An arginine projecting from a helix sits between the antibody's two chains at this site on the target, a RidA family protein. The site also takes in a strand near the N-terminus and several loops.

Target: MQIERYETGKRMSQAVTCGGFVFLAGQVAVDAPGASIREQTTNILTRITRLLDGVGSNPTRILSATIWLADMSAFEDMNAVWDDWVPSGHAPARATVEARLAAPQYSVEIGIIAAVGN

Starting antibody Fv: VH: QVQLVESGGGVVRPGRSLRLSCAASGFTFSNYAMNWVRQAPGKGLEWVAYISKSGLSKYYRDSVKGRFTISRDDSKNTLYLQMNSLRTEDTAVYYCAREGRLAKKKKDGDENEWVWGLGTTVTVSS VL: DIVMTQSPLSLSVTPGEPASISCRSSQSFLEDYIPLTVDWYLQKPGHSPQLLIYLTSNRASGVPDRFSGSGSGTEYTLKISRVEAEDVGVYYCMQLLLSTLTFGQGTKLEIK

Here is the predicted structure of the unmutated complex.
Amino acid sequence: MQIERYETGKRMSQAVTCGGFVFLAGQVAVDAPGASIREQTTNILTRITRLLDGVGSNPTRILSATIWLADMSAFEDMNAVWDDWVPSGHAPARATVEARLAAPQYSVEIGIIAAVGN
Amino acid sequence: QVQLVESGGGVVRPGRSLRLSCAASGFTFSNYAMNWVRQAPGKGLEWVAYISKSGLSKYYRDSVKGRFTISRDDSKNTLYLQMNSLRTEDTAVYYCAREGRLAKKKKDGDENEWVWGLGTTVTVSS
Amino acid sequence: DIVMTQSPLSLSVTPGEPASISCRSSQSFLEDYIPLTVDWYLQKPGHSPQLLIYLTSNRASGVPDRFSGSGSGTEYTLKISRVEAEDVGVYYCMQLLLSTLTFGQGTKLEIK
Repeated sequence: MQIERYETGKRMSQAVTCGGFVFLAGQVAVDAPGASIREQTTNILTRITRLLDGVGSNPTRILSATIWLADMSAFEDMNAVWDDWVPSGHAPARATVEARLAAPQYSVEIGIIAAVGN
Repeated sequence: QVQLVESGGGVVRPGRSLRLSCAASGFTFSNYAMNWVRQAPGKGLEWVAYISKSGLSKYYRDSVKGRFTISRDDSKNTLYLQMNSLRTEDTAVYYCAREGRLAKKKKDGDENEWVWGLGTTVTVSS
Repeated sequence: DIVMTQSPLSLSVTPGEPASISCRSSQSFLEDYIPLTVDWYLQKPGHSPQLLIYLTSNRASGVPDRFSGSGSGTEYTLKISRVEAEDVGVYYCMQLLLSTLTFGQGTKLEIK
């Protein structure tokens, strides 16, 4: 199976494709550090949309989503943004858990696996 | 040859509407996300709006949300910007831009390059 | 929001001499999450932006080899090894991999 890596830095690639799947690096709100959970979630979902589009995928093709929240009290506010964004009838397999994130300015991180190609 | 040509600019009073069009040729339009970028007189470049290749996702800079709508018609190879409730601060040259694709680790190609149109001028004044 | 800051904002260069323009990102730790890349554009007076360098270091089609780009992390550089009269205009950096597109404020290059 051929592996393709996109936007590869020293430590990670933003997207990796193999076998009809794309794996995104975990996304944090790099444009909105320290912002409200709603703003951070919006930032992340915008980035996910652009990354998926860039590899020939889109949000209707997401298979799996993992959401890490720094504080579970943010669950309802995160969901408000997610529910508005997720394509009708195409909700992915999703897990949401509490975890200390790698940097304190980030309140949410989202990992995505999606289908690519036809 | 890859080409983007904008039209629909003009002079209008505040509160009025304009619709910009961008005709694309020389590439498969449906394979690319598209953007509008503007430049006020004597100022730098400012991103305005984005539409995904499928047209399912649209994003706007905060100052135009609720007033501007980006759309595309892939059957006509045309990108649109509907601008409602225009303000004097919307005065600018508006450029259509084809978004470059994500870079593979390994190289290459013209598909990674952003392509810009010629621009169309919008002037909003009393 | 990420801010891209260009330096200098203005350059006056004798033909045949080198020029260097820098672009700094406001977010120094983004490399741990996103490898930033920048594009460089030249806007000649009265024209639309013209791509010079994409993805930090790749010359666009038809761009002379006197133009080169480099950088990583928060600091990116456009170099012109020998400035020519046709190089006059405003140079912009643009970042690509973030939720919003951002441009540097521009660097005006003039001939002495």

Every structure and binding outcome here comes from computation, not experiment. Antibody residues are labelled HC (heavy chain) or LC (light chain) and numbered sequentially along each chain; unlabelled residues are the target's. The helical arginine is R50, which starts in a salt bridge with HC E99.

## Mutant 1: HC Y50R

HC Y50, in CDR-H2, rests against target R50. Arginine in its place is predicted to diminish binding. The mutant cannot be placed reliably on the target, but repulsion between two arginines is a plausible cause.

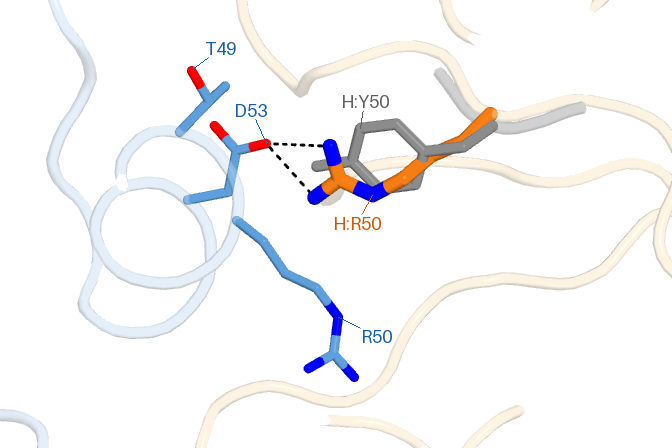
HC Y50R near target T49, R50 and D53, with the old side chain gray, the new one orange and target residues blue. The close-ups each come from a single predicted structure, whose polar contacts are dashed; the description keeps to bonds found in a majority of the models.

## Mutant 2: HC Y50K

Lysine replaces the same tyrosine beside R50. The predicted effect is strongly negative. The binding mode is again uncertain, and the likely cost is again a positive charge where an aromatic ring meets the arginine.

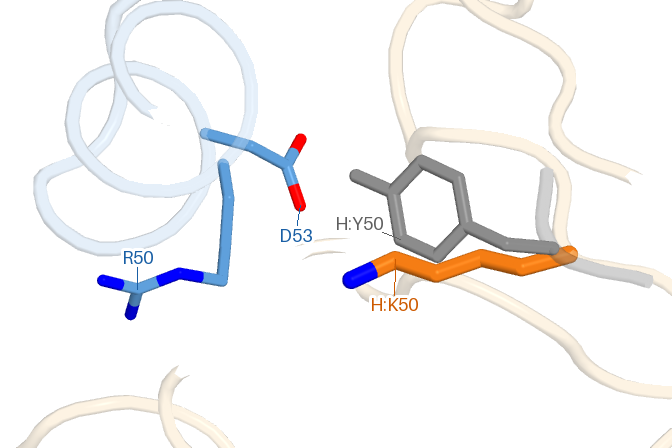
HC Y50K near target R50 and D53.

## Mutant 3: LC F29L + LC D32E

In CDR-L1, LC F29 grazes Y106, while LC D32 forms a salt bridge with R11. The pair is predicted to diminish binding, and no dependable complex emerges. The longer glutamate may fit R11 less well, though losing the phenylalanine could matter too.

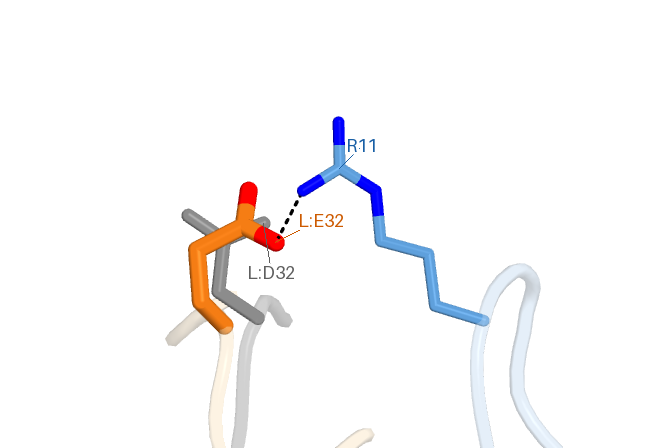
LC D32E beside target R11.

## Mutant 4: HC Y50H + HC S52D

HC Y50 lies against R50, and HC S52 brushes D53. Changing both is predicted to diminish binding sharply, leaving the binding mode unresolved. Histidine may cover R50 poorly, and aspartate may repel D53. The starting design remains the running best.

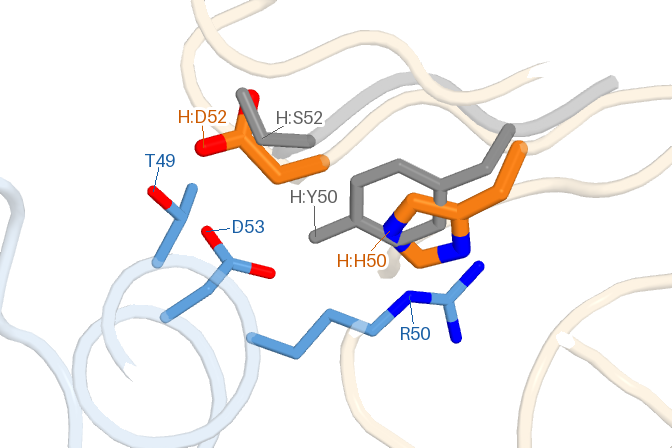
HC Y50H + HC S52D, overlaid on the earlier design's pose, near target T49, R50 and D53.

## Mutant 5: LC Y33F + LC P35L + LC S99A

LC Y33 sits among V28, A102 and Y106, and LC P35 touches G9 and Q14. In CDR-L3, LC S99 hydrogen-bonds to D31 and N43. The predicted effect is positive, and all three mutations enter the running best.

LC F33 keeps a backbone hydrogen bond to Q14 and adds contact with V30 and A103, while LC L35 shifts to E7 and T8. LC A99 trades the serine's hydrogen bonds for a backbone bond to R50. Phenylalanine may suit its largely nonpolar surroundings better, but no mutation is isolated.

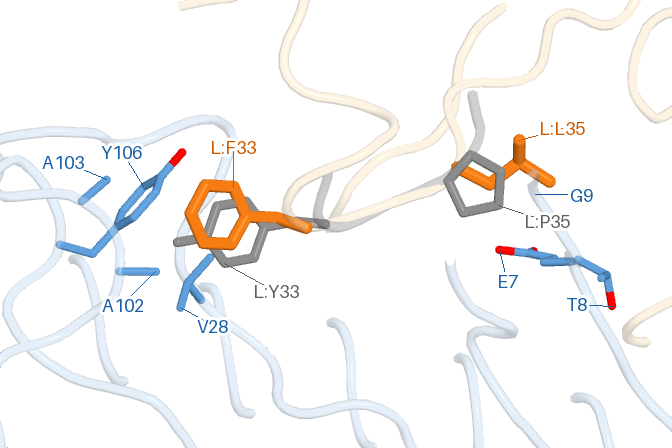
LC Y33F + LC P35L with target E7, T8, G9, V28, A102, A103 and Y106.

## Mutant 6: HC D108K

HC D108, in CDR-H3, has no lasting contact with the target. Reversing its charge is predicted to boost binding greatly, and the mutation is carried forward.

The lysine has no stable partner either. Elsewhere, HC K53 regains a hydrogen bond to the D53 backbone and HC K105 returns to R5, while other contacts lapse. These shifts do not explain so large a gain; loop shape or longer-range electrostatics may.

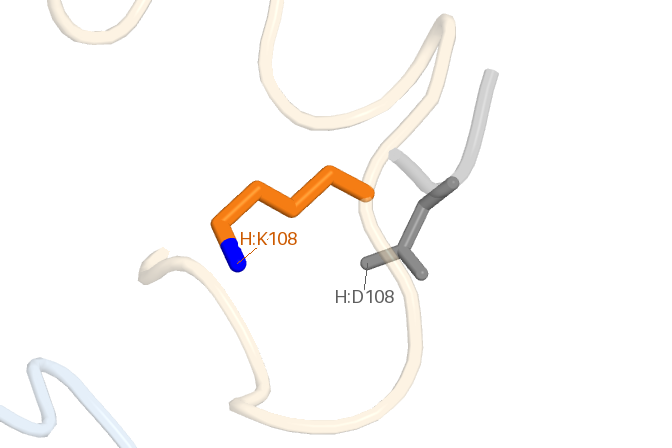
HC D108K, with the old binder overlaid on the new pose and no target residue near enough to draw.

## Mutant 7: HC K53N + HC L56N + LC Q27W

HC K53 hydrogen-bonds with D53, HC L56 leans on N58, and LC Q27 skims V30 and P33. Together the mutations have a negative predicted effect. HC N53 still bonds to D53 and LC W27 reaches V30, but HC N56 leaves N58 and the LC N-terminus loses contacts with D31. Those losses may outweigh the gains.

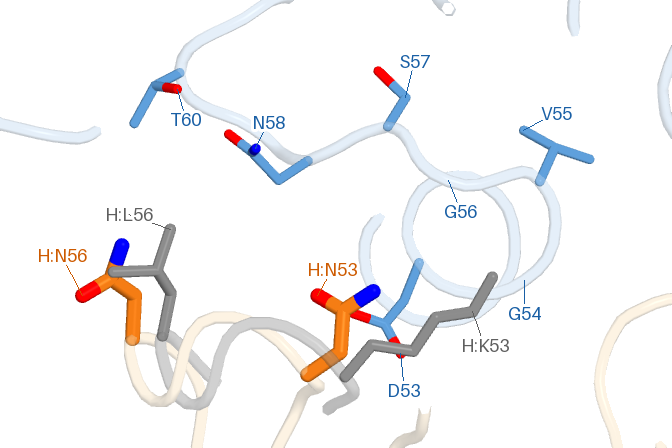
HC K53N + HC L56N along target D53 to N58 and T60.

## Mutant 8: HC A103R

HC A103 pairs its backbone with that of E7. Arginine here is predicted to diminish binding, even though it keeps the pairing and adds a salt bridge to E7. The bridge may not repay the cost of desolvating and ordering a long side chain, and nearby HC K105 loses its packing against R5.

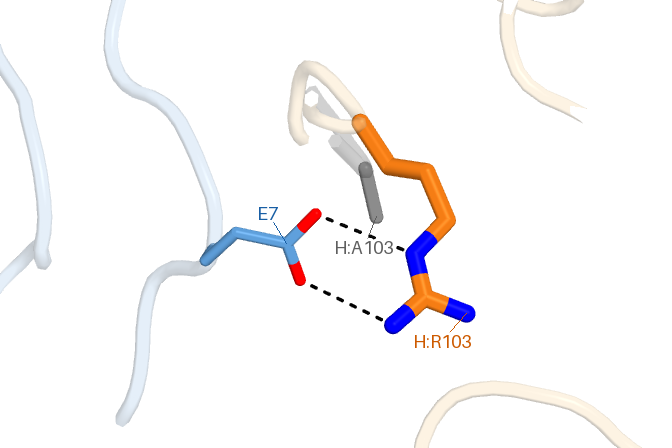
HC A103R beside target E7.

## Mutant 9: HC A33H + LC F33D

HC A33 only just reaches D53, whereas LC F33 nestles among V28, A102, A103 and Y106. The predicted effect is large and negative, with no trustworthy structure to inspect. A carboxylate in that nonpolar patch is a likely cause, although the histidine may contribute.

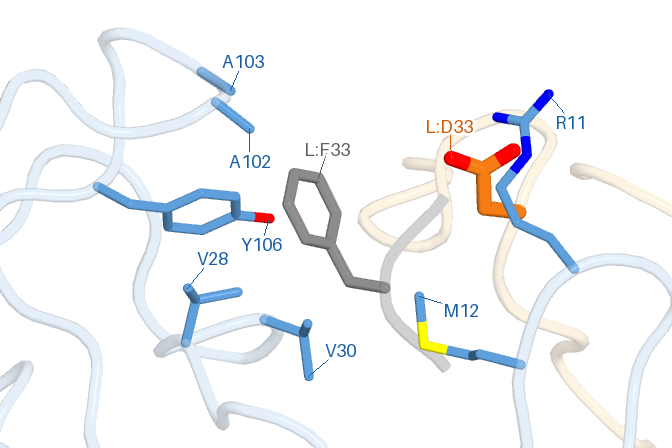
LC F33D, overlaid on the earlier design's pose, near target V28, V30, A102, A103 and Y106.

## Mutant 10: LC L98F

LC L98 contacts V30, D31 and R47, and its backbone bonds to R50. Phenylalanine leaves predicted binding essentially unchanged and is not kept. The ring meets the same three residues without the R50 bond, suggesting room for either hydrophobic side chain.

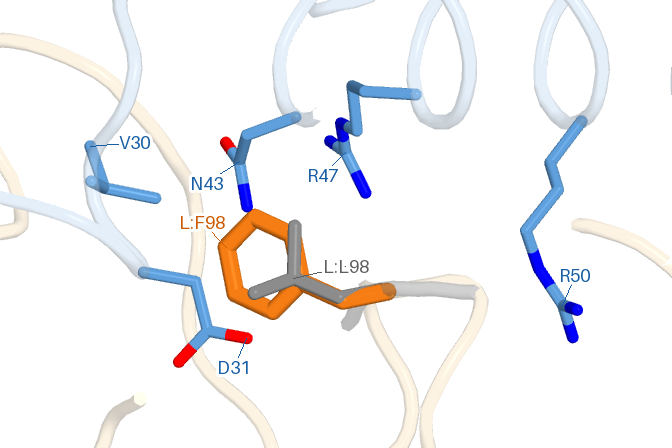
LC L98F among target V30, D31, N43, R47 and R50.

## Mutant 11: HC L56G + HC R101N + LC L35I

HC L56 touches N58, HC R101 has no consistent partner, and LC L35 lies on E7 and T8. This combination is predicted to diminish binding. Neither new HC residue engages the target, LC I35 moves to G9, and LC A99 loses its bond to R50. Giving up the packing of both leucines may be responsible.

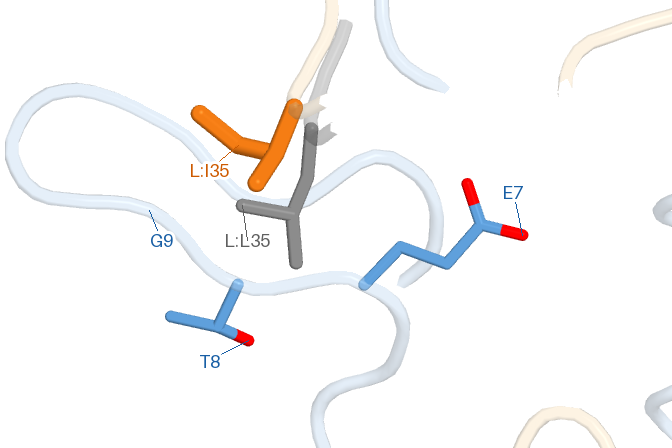
LC L35I near target E7, T8 and G9.

## Mutant 12: HC E111D

HC E111, in CDR-H3, makes no persistent target contact. The predicted effect of shortening it is about neutral, so the running best stands. Aspartate keeps the charge and likewise lacks a partner, which probably explains the indifference.

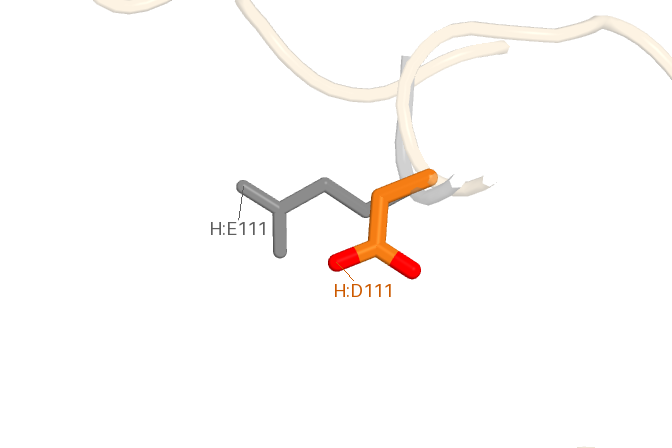
HC E111D, with no target residue near enough to draw.

## Mutant 13: HC N35K

HC N35, in CDR-H1, lies at the fringe of R50. Lysine is predicted to diminish binding severely. It finds no stable target contact, and HC Y59 loses its hydrogen bond to T49. A longer, charged side chain may disturb the surroundings of R50 or the antibody's own packing.

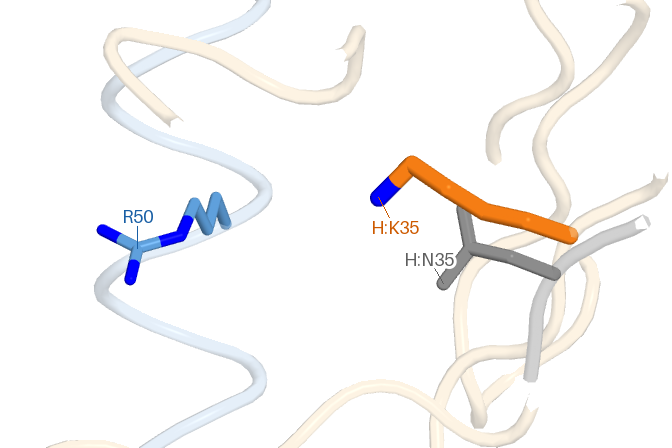
HC N35K near target R50.

## Mutant 14: HC K53G + HC K105Q

HC K53 holds D53 through both side chain and backbone. HC K105 pairs with the R5 backbone and touches R5 and T8. Replacing both lysines is predicted to boost binding, making this mutant the running best.

HC G53 retains the backbone bond, and HC Q105 preserves the lysine's contacts. HC S54 now meets N58, while HC L102 gains V55 and a backbone bond with G54. Glycine may let CDR-H2 settle closer, but either mutation could account for the gain.

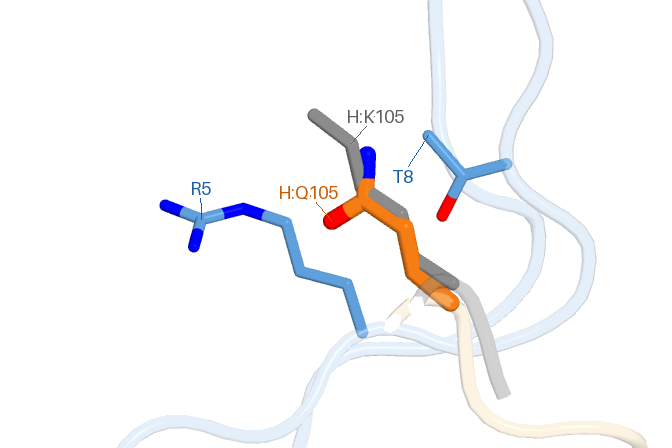
HC K105Q beside target R5 and T8.

## Mutant 15: HC R101T + LC L98K

HC R101 lightly skirts D53 to G56, and LC L98 rests on V30 and R47. A strongly negative effect is predicted. HC T101 only grazes G54, and LC K98 abandons both partners for D31 and a backbone bond to R50. Positive charge near R47 is a plausible liability, though HC L102 also loses L51 and the threonine may share the blame.

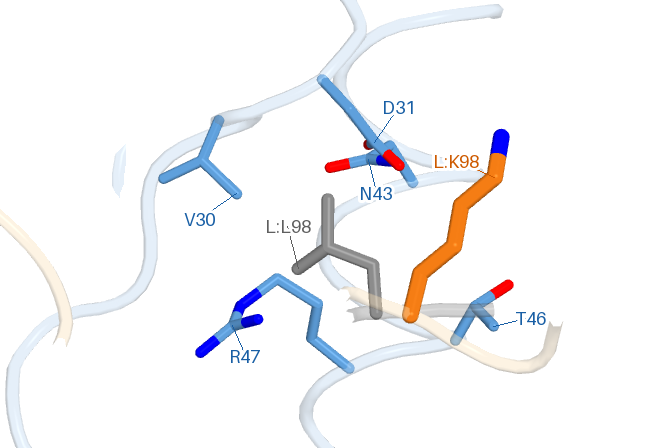
LC L98K among target V30, D31, N43, T46 and R47.

## Mutant 16: HC A33N + LC F33Y + LC L35F

HC A33 borders D53, LC F33 occupies the nonpolar patch, and LC L35 touches E7. The three mutations are predicted to diminish binding greatly. LC Y33 lacks the A102 and A103 contacts, LC F35 spreads over E7 to G9, and HC G53 loses its bond to D53, which HC N33 merely brushes. Every replacement is larger, so crowding is possible.

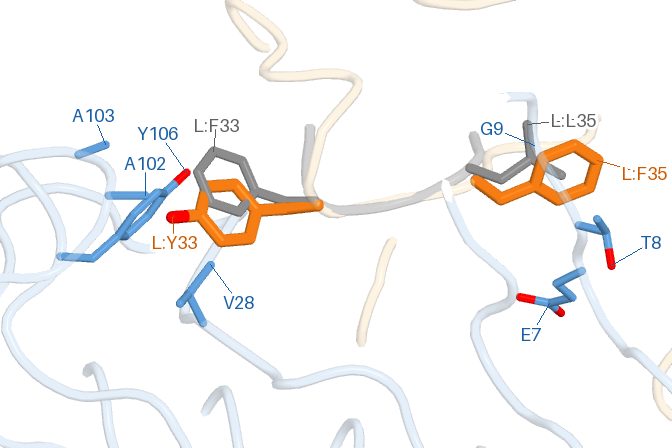
LC F33Y + LC L35F with target E7, T8, G9, V28, A102, A103 and Y106.

## Mutant 17: HC N35Q + HC Y59A + LC I34Y

HC N35 is at the edge of R50, HC Y59 covers T46 and hydrogen-bonds to T49, and LC I34 contacts V30. Here the predicted effect is strongly negative. HC Q35 stays peripheral, HC A59 no longer reaches the helix, and LC Y34 turns to Q14 and R47. Losing the HC tyrosine probably matters, although it is not tested alone.

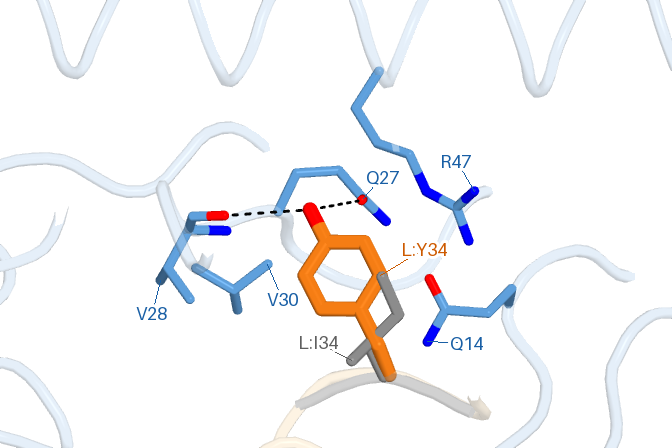
LC I34Y near target Q14, Q27, V28, V30 and R47.

## Final design and the target's preferences

The overall best is mutant 14, carrying HC K53G + HC K105Q + HC D108K + LC Y33F + LC P35L + LC S99A. Its interface is confidently modelled, and it is predicted to bind far better than the start.

Final design: VH: QVQLVESGGGVVRPGRSLRLSCAASGFTFSNYAMNWVRQAPGKGLEWVAYISGSGLSKYYRDSVKGRFTISRDDSKNTLYLQMNSLRTEDTAVYYCAREGRLAKQKKKGDENEWVWGLGTTVTVSS VL: DIVMTQSPLSLSVTPGEPASISCRSSQSFLEDFILLTVDWYLQKPGHSPQLLIYLTSNRASGVPDRFSGSGSGTEYTLKISRVEAEDVGVYYCMQLLLATLTFGQGTKLEIK

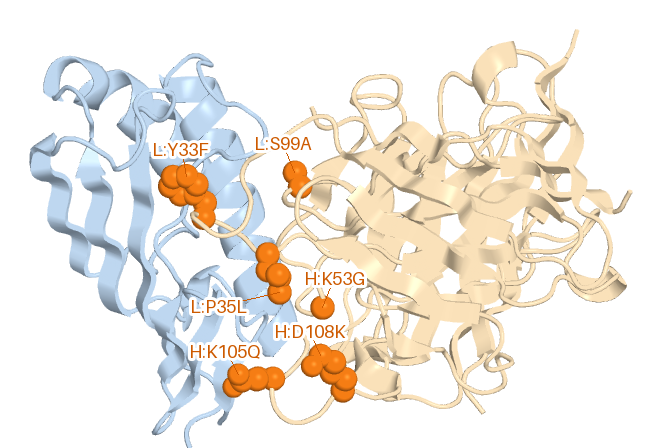
The final complex, with the target pale blue, the binder pale orange and side chains that differ from the start as orange spheres.

On the target helix, the predictions favor tyrosine at HC 50 against R50, alongside the HC E99 salt bridge, and probably tyrosine at HC 59 over T46 and T49. Along the strand, HC A103 and HC Q105 bond to E7 and R5 through their backbones, while HC L102 links strand and helix. On the loops, the favored side chains are hydrophobic: phenylalanine at LC 33 among V28, A102, A103 and Y106, leucine at LC 35, and leucine or phenylalanine at LC 98. LC D32 supplies an acid for R11. Lysine is strongly favored over aspartate at HC 108, despite making no steady contact.

The predictions disfavor positive charge near R50 at HC 35 or HC 50, and arginine at HC 103 even with its salt bridge. On the weaker evidence of combined mutations, they also favor keeping charge out of LC 33 and LC 98.